The binder covers a patch of short strands and loops on a phage tail assembly chaperone-like domain-containing protein from Pseudomonas. The patch has a hydrophobic middle, with acidic side chains at one edge and exposed backbone at the other. The binder is a helical miniprotein of 84 residues. Every structure and outcome here reflects how a prediction model sees the interface, and none comes from experiment.

Target sequence: MQWARVENGAVVETTDIDPDERFHPDLFWQSCPVDVRPGWVLIDGEFVALSESPPSERADAERVWRNTELLSTEWLITRHRDEQDLAQDTTLTMEQFSELLGYRKALRDWPQSERFPDSQYRPLAPPWIAEQTQ

Starting binder: SFRVNRERAEVKNELIKTARLMTKYGLPQFNEEFAQLAQEFQDIIDKYKGYEGDPLANKRMVREMKKVQKKIQKLYKRVLKAIQ

Structure prediction before any mutation:
């Protein structure tokens, strides 16, 4: 038995584990045929397959995403180093800064990953990054 | 209402037909536009849920669906051209 999580009309995740049995349920799931995959669309109650992008287009999109993430997180590096240079209390803890460096290394290495360019296997950002405002 | 149900079925069928051609001929360049139109159609369905007995709401819903249908038909023509 399979369930799909749908966002903006598109299947973003599927599972064969009953979502009512999850420790921390957080989203709405609905039953779906076993052949439904992420990237399918739900149209008036019917799951419909779409074509996958060619590998070269996916690779280009993944490089653009990776470059955007590196650019968007660079200010956190600069702020931390400036705070250290000014002998101020840093906004990020030592552990958070280490996680940031690890994330940015994983981003640099993403095109060399065995799973590249499958966006489902992108490096995962530390969750605290979303709380940072410039 | 009969008109709402007929138009809803027509729009759904045209979306499915378009997606099947895109998949059959490997045309993923249309995926983003297709998903946006499918979402517009679903948004209309959701907007009017619970108003099935209201003639003014039925008329508005049909009008909104016909606007999306026109966009879907234009996409379908572009898909056909890409196959050729």
């Amino acid at each position: 038995m399979q369930w799909a999580r749908v966002e903006n009309g598109a299947v973003v995740e599927t599972t064969d584990i009953d979502p009512d049995e999850r420790f921390h349920p957080d989203l709405f799931w609905q039953s779906c045929p076993v052949d439904v995959r992420p990237g399918w669309v739900l149209i008036d109650g019917e799951f419909v397959a779409l074509s996958e992008s060619p590998p070269s287009e996916r690779a280009d999109a993944e490089r653009v995403w990776r470059n955007t993430e590196l650019l968007s997180t660079e200010w956190l590096i600069t702020r931390h180093r400036d705070e250290q240079d000014l002998a101020q209390d840093t906004t990020l803890t030592m552990e958070q800064f280490s996680e940031l460096l690890g994330y940015r290394k994983a981003l640099r290495d993403w095109p060399q990953s065995e799973r590249f360019p499958d966006s489902q296997y992108r490096p995962l950002a530390p969750p605290w990054i979303a709380e940072q405002t410039q | 209402s009969f008109r709402v149900n007929r138009e809803r079925a027509e729009v759904k069928n045209e979306l499915i037909k378009t997606a099947r051609l895109m998949t059959k001929y490997g045309l993923p360049q249309f995926n983003e536009e297709f998903a946006q139109l499918a979402q517009e159609f679903q948004d209309i369905i959701d907007k009017y849920k619970g108003y099935e007995g209201d003639p003014l709401a039925n008329k508005r819903m049909v009008r909104e669906m016909k606007k999306v249908q026109k966009k879907i038909q234009k996409l379908y023509k572009r898909v056909l051209k890409a196959i050729q």

The binder's first two helices meet the target's Ile43 and Leu50, form salt bridges with its Asp44 and Glu46, and hydrogen-bond to its backbone at Gly9, Asp44, Ala49 and Ser51. Below, residues belong to the binder unless assigned to the target. Each mutant is made from, and compared with, the current lead, initially the starting design.

## Mutant 1

With Lys12Tyr + Ala38Gly + Ile45Tyr, the modelled interaction gets much weaker, and no reliable binding arrangement emerges. In the lead, Lys12 bonds to the backbone of target Asp44 and pairs with target Glu46, Ala38 rests on target Ile43, and Ile45 lies against target Asp44. Lost charge, a helix loosened by glycine and added bulk could each contribute.

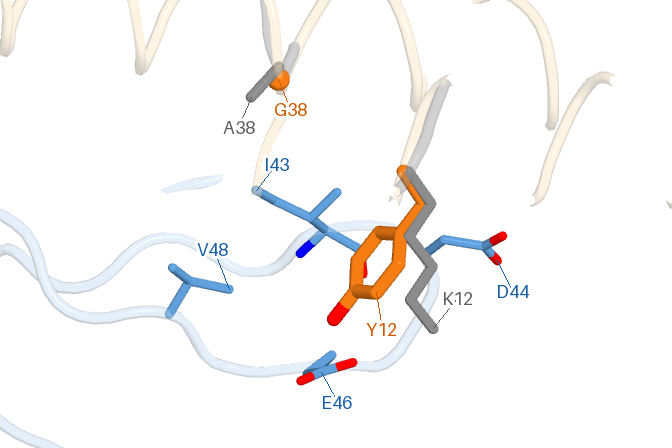
Lys12Tyr and Ala38Gly on the lead's pose near target Ile43, Asp44, Glu46 and Val48, with old side chains gray, new ones orange and target residues blue. Dashes in these pictures mark polar contacts in a single prediction; the description keeps to bonds found in a majority of the models.

## Mutant 2

Lys12Leu + Pro28Gln underperforms badly in silico, leaving the binder's placement uncertain. Leucine cannot supply the salt bridge of Lys12, while glutamine replaces a rigid ring that lay along target Ser51, Ser53 and Pro54. Either loss might be responsible.

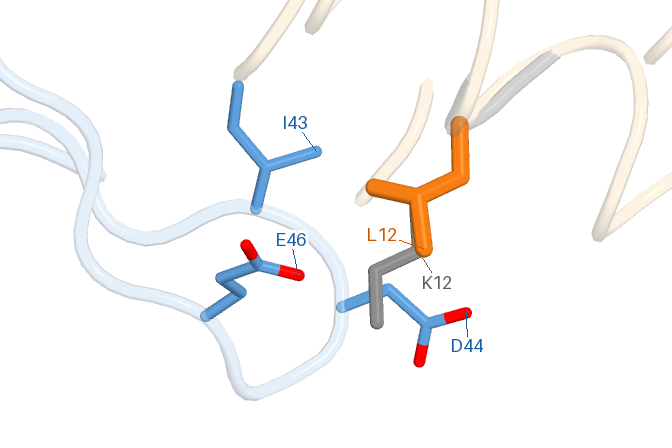
Lys12Leu on the lead's pose, beside target Ile43, Asp44 and Glu46.

## Mutant 3

The predicted effect of Thr23Asn + Ala35Pro is positive. Thr23 bonded to the backbone of target Ala49; Asn23 instead lies against target Ala49 and Leu50 and hydrogen-bonds with target Ser51. In helix 2, Ala35 only grazed target Val41, whereas proline's ring fits against target Gly9, Ala10 and Val41.

Helix 1 also gains contacts: Ile16 with target Ile43, Ala19 with target Val48, and Arg20 with target Glu46. The closer fit plausibly outweighs the few contacts lost, though credit cannot be divided between the mutations. This becomes the current lead.

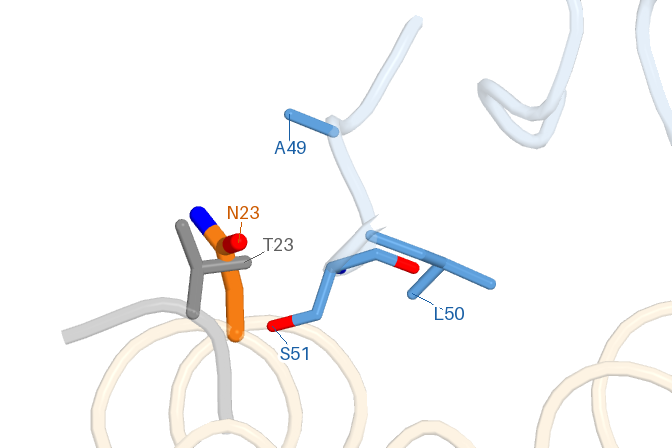
Thr23Asn with target Ala49, Leu50 and Ser51.

## Mutant 4

Lys12Arg + Gln42Glu makes the modelled interaction weaker. Arg12 pairs with target Asp44, giving up lysine's backbone hydrogen bond and its bridge to target Glu46. Glu42 gains a bond to the backbone of target Asp44 but brings a negative charge close to that acid. Repulsion and the altered pairing are both plausible costs.

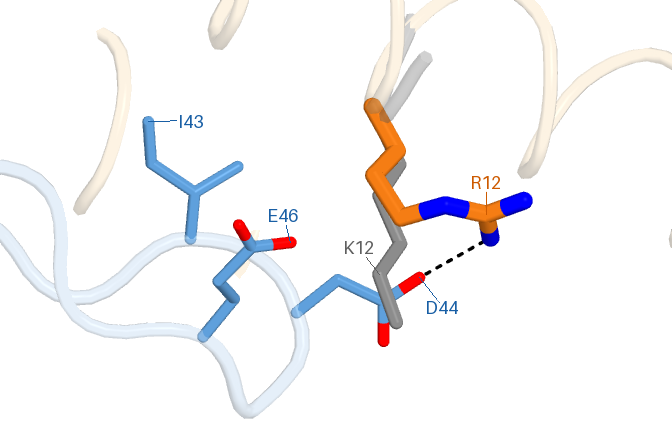
Lys12Arg near target Ile43, Asp44 and Glu46.

## Mutant 5

For Pro35Ala + Met61Tyr, the predicted effect is negative. Alanine loses proline's fit against target Gly9, Ala10 and Val41, and the contacts recently gained by Ile16, Ala19 and Arg20 disappear. Position 61, in helix 3, stays off the target, so losing proline is the likelier cause.

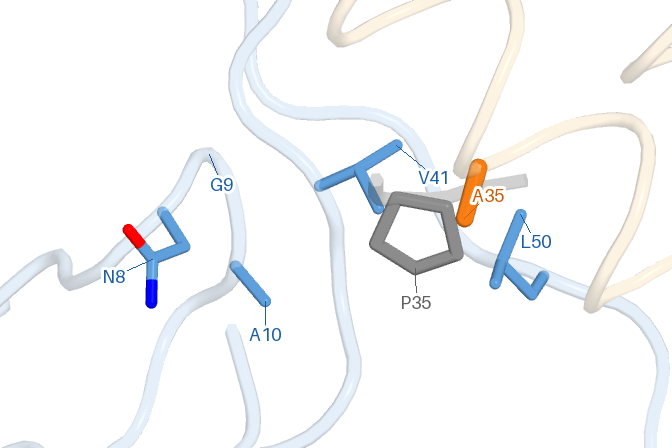
Pro35Ala with target Asn8, Gly9, Ala10, Val41 and Leu50.

## Mutant 6

Tyr51Lys + Leu56Lys performs about as well as the lead in silico. Neither the binder's loop position 51 nor its helix 3 position 56 engages the target, before or after. Lys12 loses its bridge to target Glu46 without evident cost, and the lead stays.

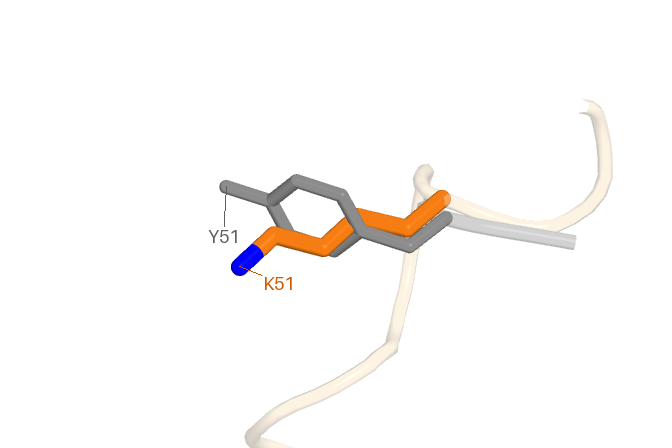
Tyr51Lys, with no target residue close enough to draw.

## Mutant 7

Arg3Phe + Gln36Ser leaves the modelled interaction essentially unchanged. Position 3 lies outside the interface, and either side chain at 36 merely brushes target Asn8, so there is probably little to gain or lose.

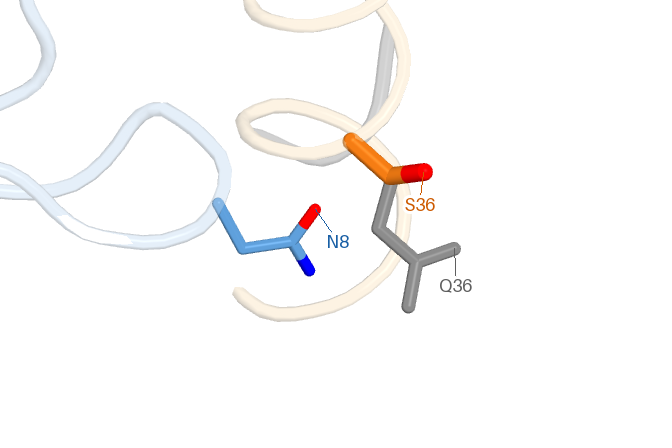
Gln36Ser beside target Asn8.

## Mutant 8

The predicted effect of Phe34Ile + Tyr51Lys is neutral. Phe34 spanned target Val41, Ile43 and Leu50; the smaller isoleucine keeps hold of the valine and leucine. Ile16 gains contact with target Val48, and Met22 leaves target Leu50 while its backbone bonds to target Ser51. Lys51 remains clear of the target. An aromatic ring at 34 appears dispensable, but the lead is retained.

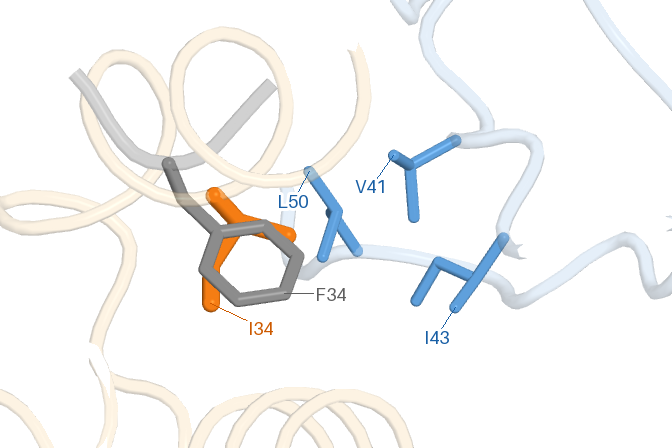
Phe34Ile among target Val41, Ile43 and Leu50.

## Mutant 9

Val4Ala + Glu32Arg + Leu56Lys makes no appreciable difference in silico. None of these positions holds a consistent contact with the target, which may explain why even a charge reversal is tolerated.

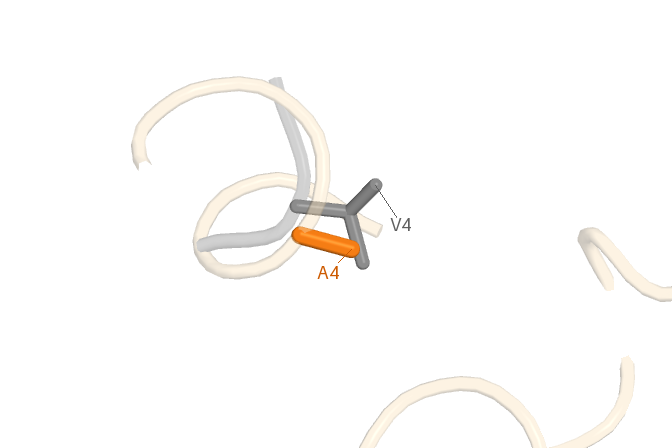
Val4Ala, with no target residue near enough to show.

## Mutant 10

Leu15Lys + Asn31Gln has a strongly negative predicted effect, and the binder finds no dependable placement. Leu15 covered target Ile43, a nonpolar surface poorly suited to lysine's charge. Asn31 lay against target Leu50 and bonded to the backbone of target Ser51, a geometry that the longer glutamine may not reproduce.

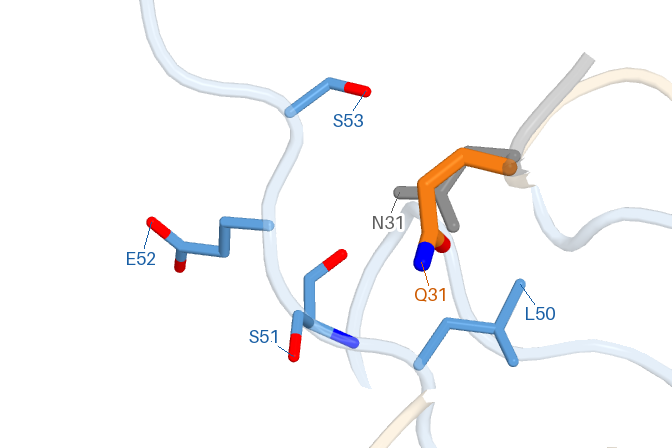
Asn31Gln on the lead's pose, near target Leu50, Ser51, Glu52 and Ser53.

## Mutant 11

The modelled interaction is far weaker with Lys12Arg + Leu15Asn + Met22Gln, and the complex cannot be predicted with confidence. Polar amides replace the hydrophobic side chains covering target Ile43 and Leu50. Arg12 accompanied a milder decline in mutant 4, which suggests that these amides add to the damage.

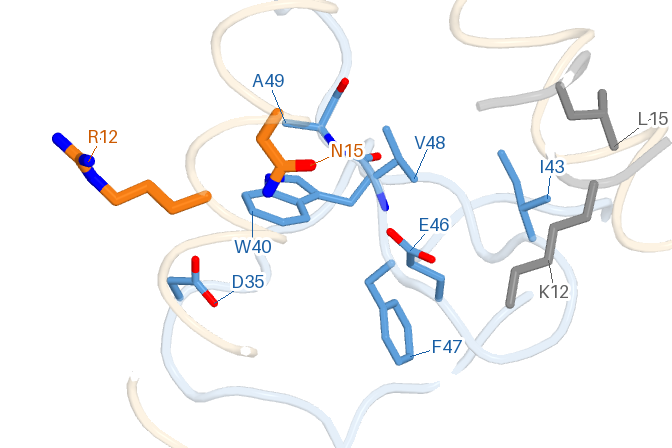
Lys12Arg and Leu15Asn on the lead's pose, with target residues including Ile43, Glu46 and Val48.

## Mutant 12

Pro28Arg + Ala38Phe underperforms by a wide margin in silico and yields no trustworthy pose. Pro28 sat against target Pro54, a compact ring contact that flexible arginine would struggle to replace. Ala38 lightly touched target Val41, Leu42 and Ile43, where a phenyl ring may lack room.

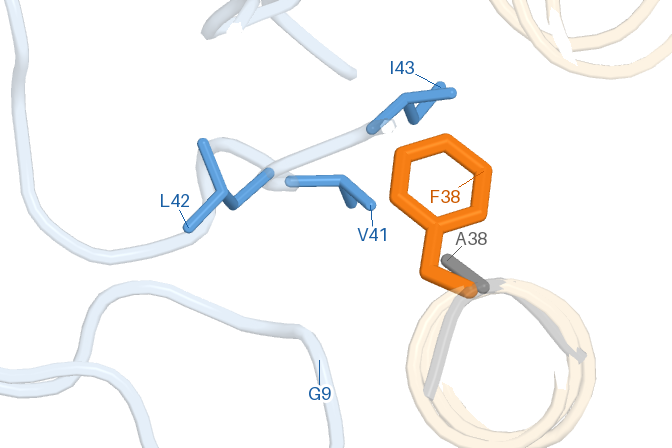
Ala38Phe on the lead's pose, by target Gly9, Val41, Leu42 and Ile43.

## Mutant 13

With Arg8Lys + Phe34Leu + Gln36Asn, the predicted effect is negative. The shorter Lys8 fails to keep arginine's salt bridge with target Asp44, and Leu34 only skims target Val41 and Leu50. Asn36 forms new hydrogen bonds to target Arg108 and Gln112, and Glu32 pairs with target Arg63. These outlying gains apparently cannot offset the losses at the main patch.

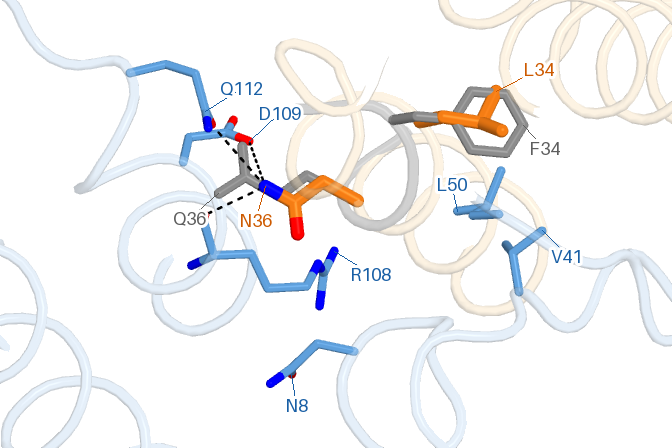
Phe34Leu and Gln36Asn, with the old binder laid onto the new pose, near target Val41, Leu50, Arg108 and Gln112.

## Mutant 14

Arg8Met + Leu15Ala + Met22Gly weakens the modelled interaction sharply, leaving no credible arrangement. Methionine cannot form a salt bridge with target Asp44, alanine offers target Ile43 less cover, and glycine removes the side chain facing target Leu50. Every Leu15 replacement so far has fared badly, though always alongside other mutations.

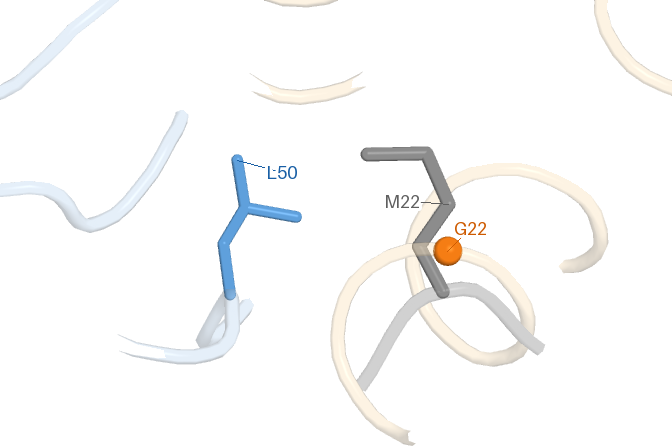
Met22Gly on the lead's pose, beside target Leu50.

## Mutant 15

The predicted effect of Ala19Leu + Gly26Asp + Pro28Lys is strongly negative. Leu19 extends its contact from target Val48 to target Leu50, and the loop residue Asp26 bonds to target Ser51. However, Lys28 loses proline's contact with target Pro54, Asn31 loses its bond to target Ser51, and Arg20 its salt bridge. The added bulk may disturb the fit, and losing Pro28 is again a suspect.

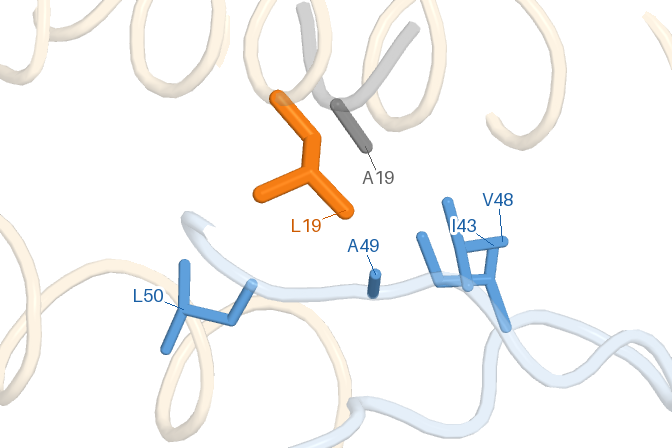
Ala19Leu with target Ile43, Val48, Ala49 and Leu50.

## Mutant 16

The modelled interaction gets stronger with Met22Ala + Phe34Ile + Val62Ile. Ala22 gives up methionine's contact with target Leu50, and its backbone bonds to target Ser51. Ile34 holds target Val41 and Leu50, Ile16 extends to target Glu46 and Val48, and Pro28 regains target Ser51. Position 62, in helix 3, makes no lasting target contact.

Mutant 8 shared Ile34 and most of these changes without improving, so the contacts do not fully explain the gain. Ala22, Ile62 or their combination with Ile34 may help the helices settle. This becomes the current lead.

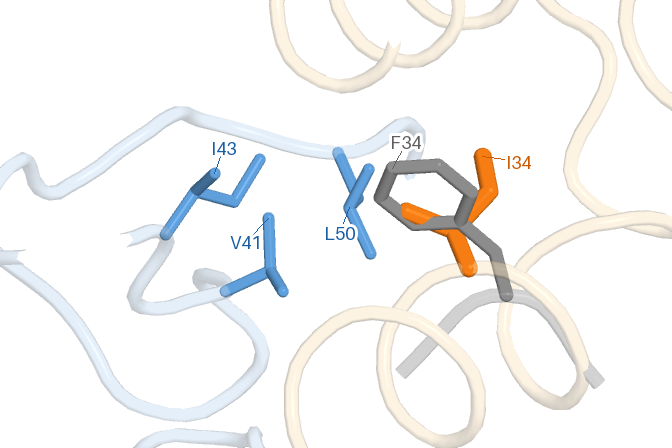
Phe34Ile with target Val41, Ile43 and Leu50.

## Mutant 17

Arg20Gln + Ile34Leu roughly matches the lead in silico. Glutamine drops the salt bridge to target Glu46, and leucine meets target Val41 and Leu50 more loosely. Both losses seem affordable, which hints that Leu34 was not the main problem in mutant 13. The lead is kept.

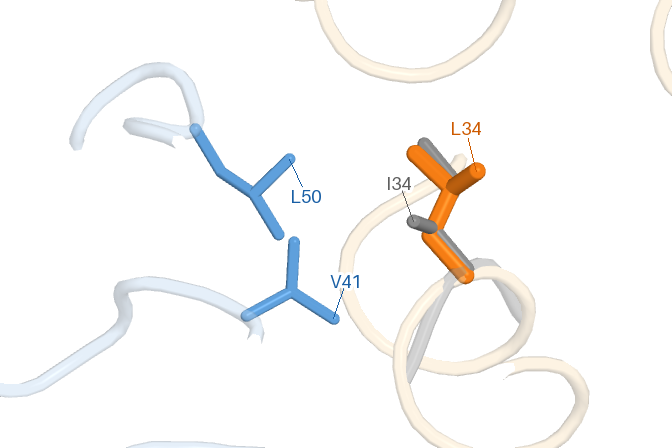
Ile34Leu beside target Val41 and Leu50.

## Mutant 18

Ile34Trp + Ala38Leu underperforms in silico. Trp34 keeps target Val41 but trades target Leu50 for Ile43, while Leu38 presses against target Gly9 and Ile43. The binder shifts, Lys12 loses its bond to the backbone of target Asp44, and Ile16 leaves target Ile43 and Glu46. The larger side chains probably push helix 1 out of position.

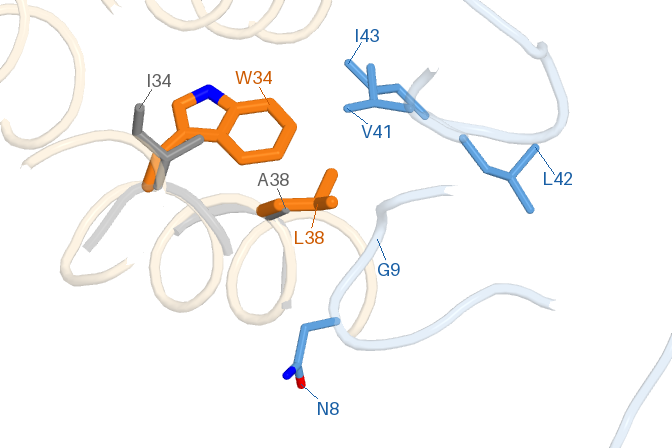
Ile34Trp and Ala38Leu, with the old binder laid onto the new pose, near target Gly9, Val41, Leu42 and Ile43.

## The resulting design

The best design is mutant 16, carrying Met22Ala + Thr23Asn + Phe34Ile + Ala35Pro + Val62Ile. Its interface is confidently predicted, and its modelled interaction is far stronger than that of the starting design.

Final binder: SFRVNRERAEVKNELIKTARLANKYGLPQFNEEIPQLAQEFQDIIDKYKGYEGDPLANKRMIREMKKVQKKIQKLYKRVLKAIQ

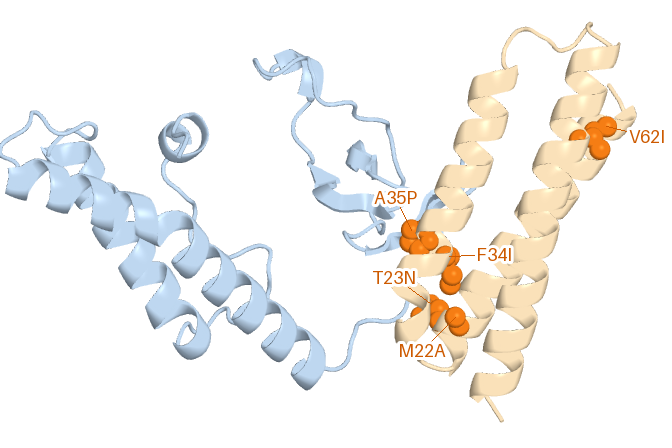
The final complex, with the target pale blue, the binder pale orange and side chains that differ from the start as orange spheres.

## What the target wants

Because mutations came in groups, individual preferences remain inferences. Over the hydrophobic middle, the predictions favor nonpolar side chains of moderate size: Leu15 and Ile16 on target Ile43, Ile34 on target Val41 and Leu50, and Pro35 against target Gly9, Ala10 and Val41. Position 34 also tolerates phenylalanine or leucine, while alanine suits 19, 22 and 38.

At the acidic edge, they favor Arg8 and Lys12 facing target Asp44, with salt bridges to target Glu46 apparently less important. Along the target's Ala49 to Pro54 loop, they favor Asn23 and Asn31 for backbone hydrogen bonds and Pro28 for its compact ring. Gln39 adds a bond to the backbone of target Gly9.

The predictions argue against polar or small residues at 15, replacing Lys12 or Pro28, bulk at 38, and an acid near target Asp44. Changes away from the interface mostly leave predicted binding as it was.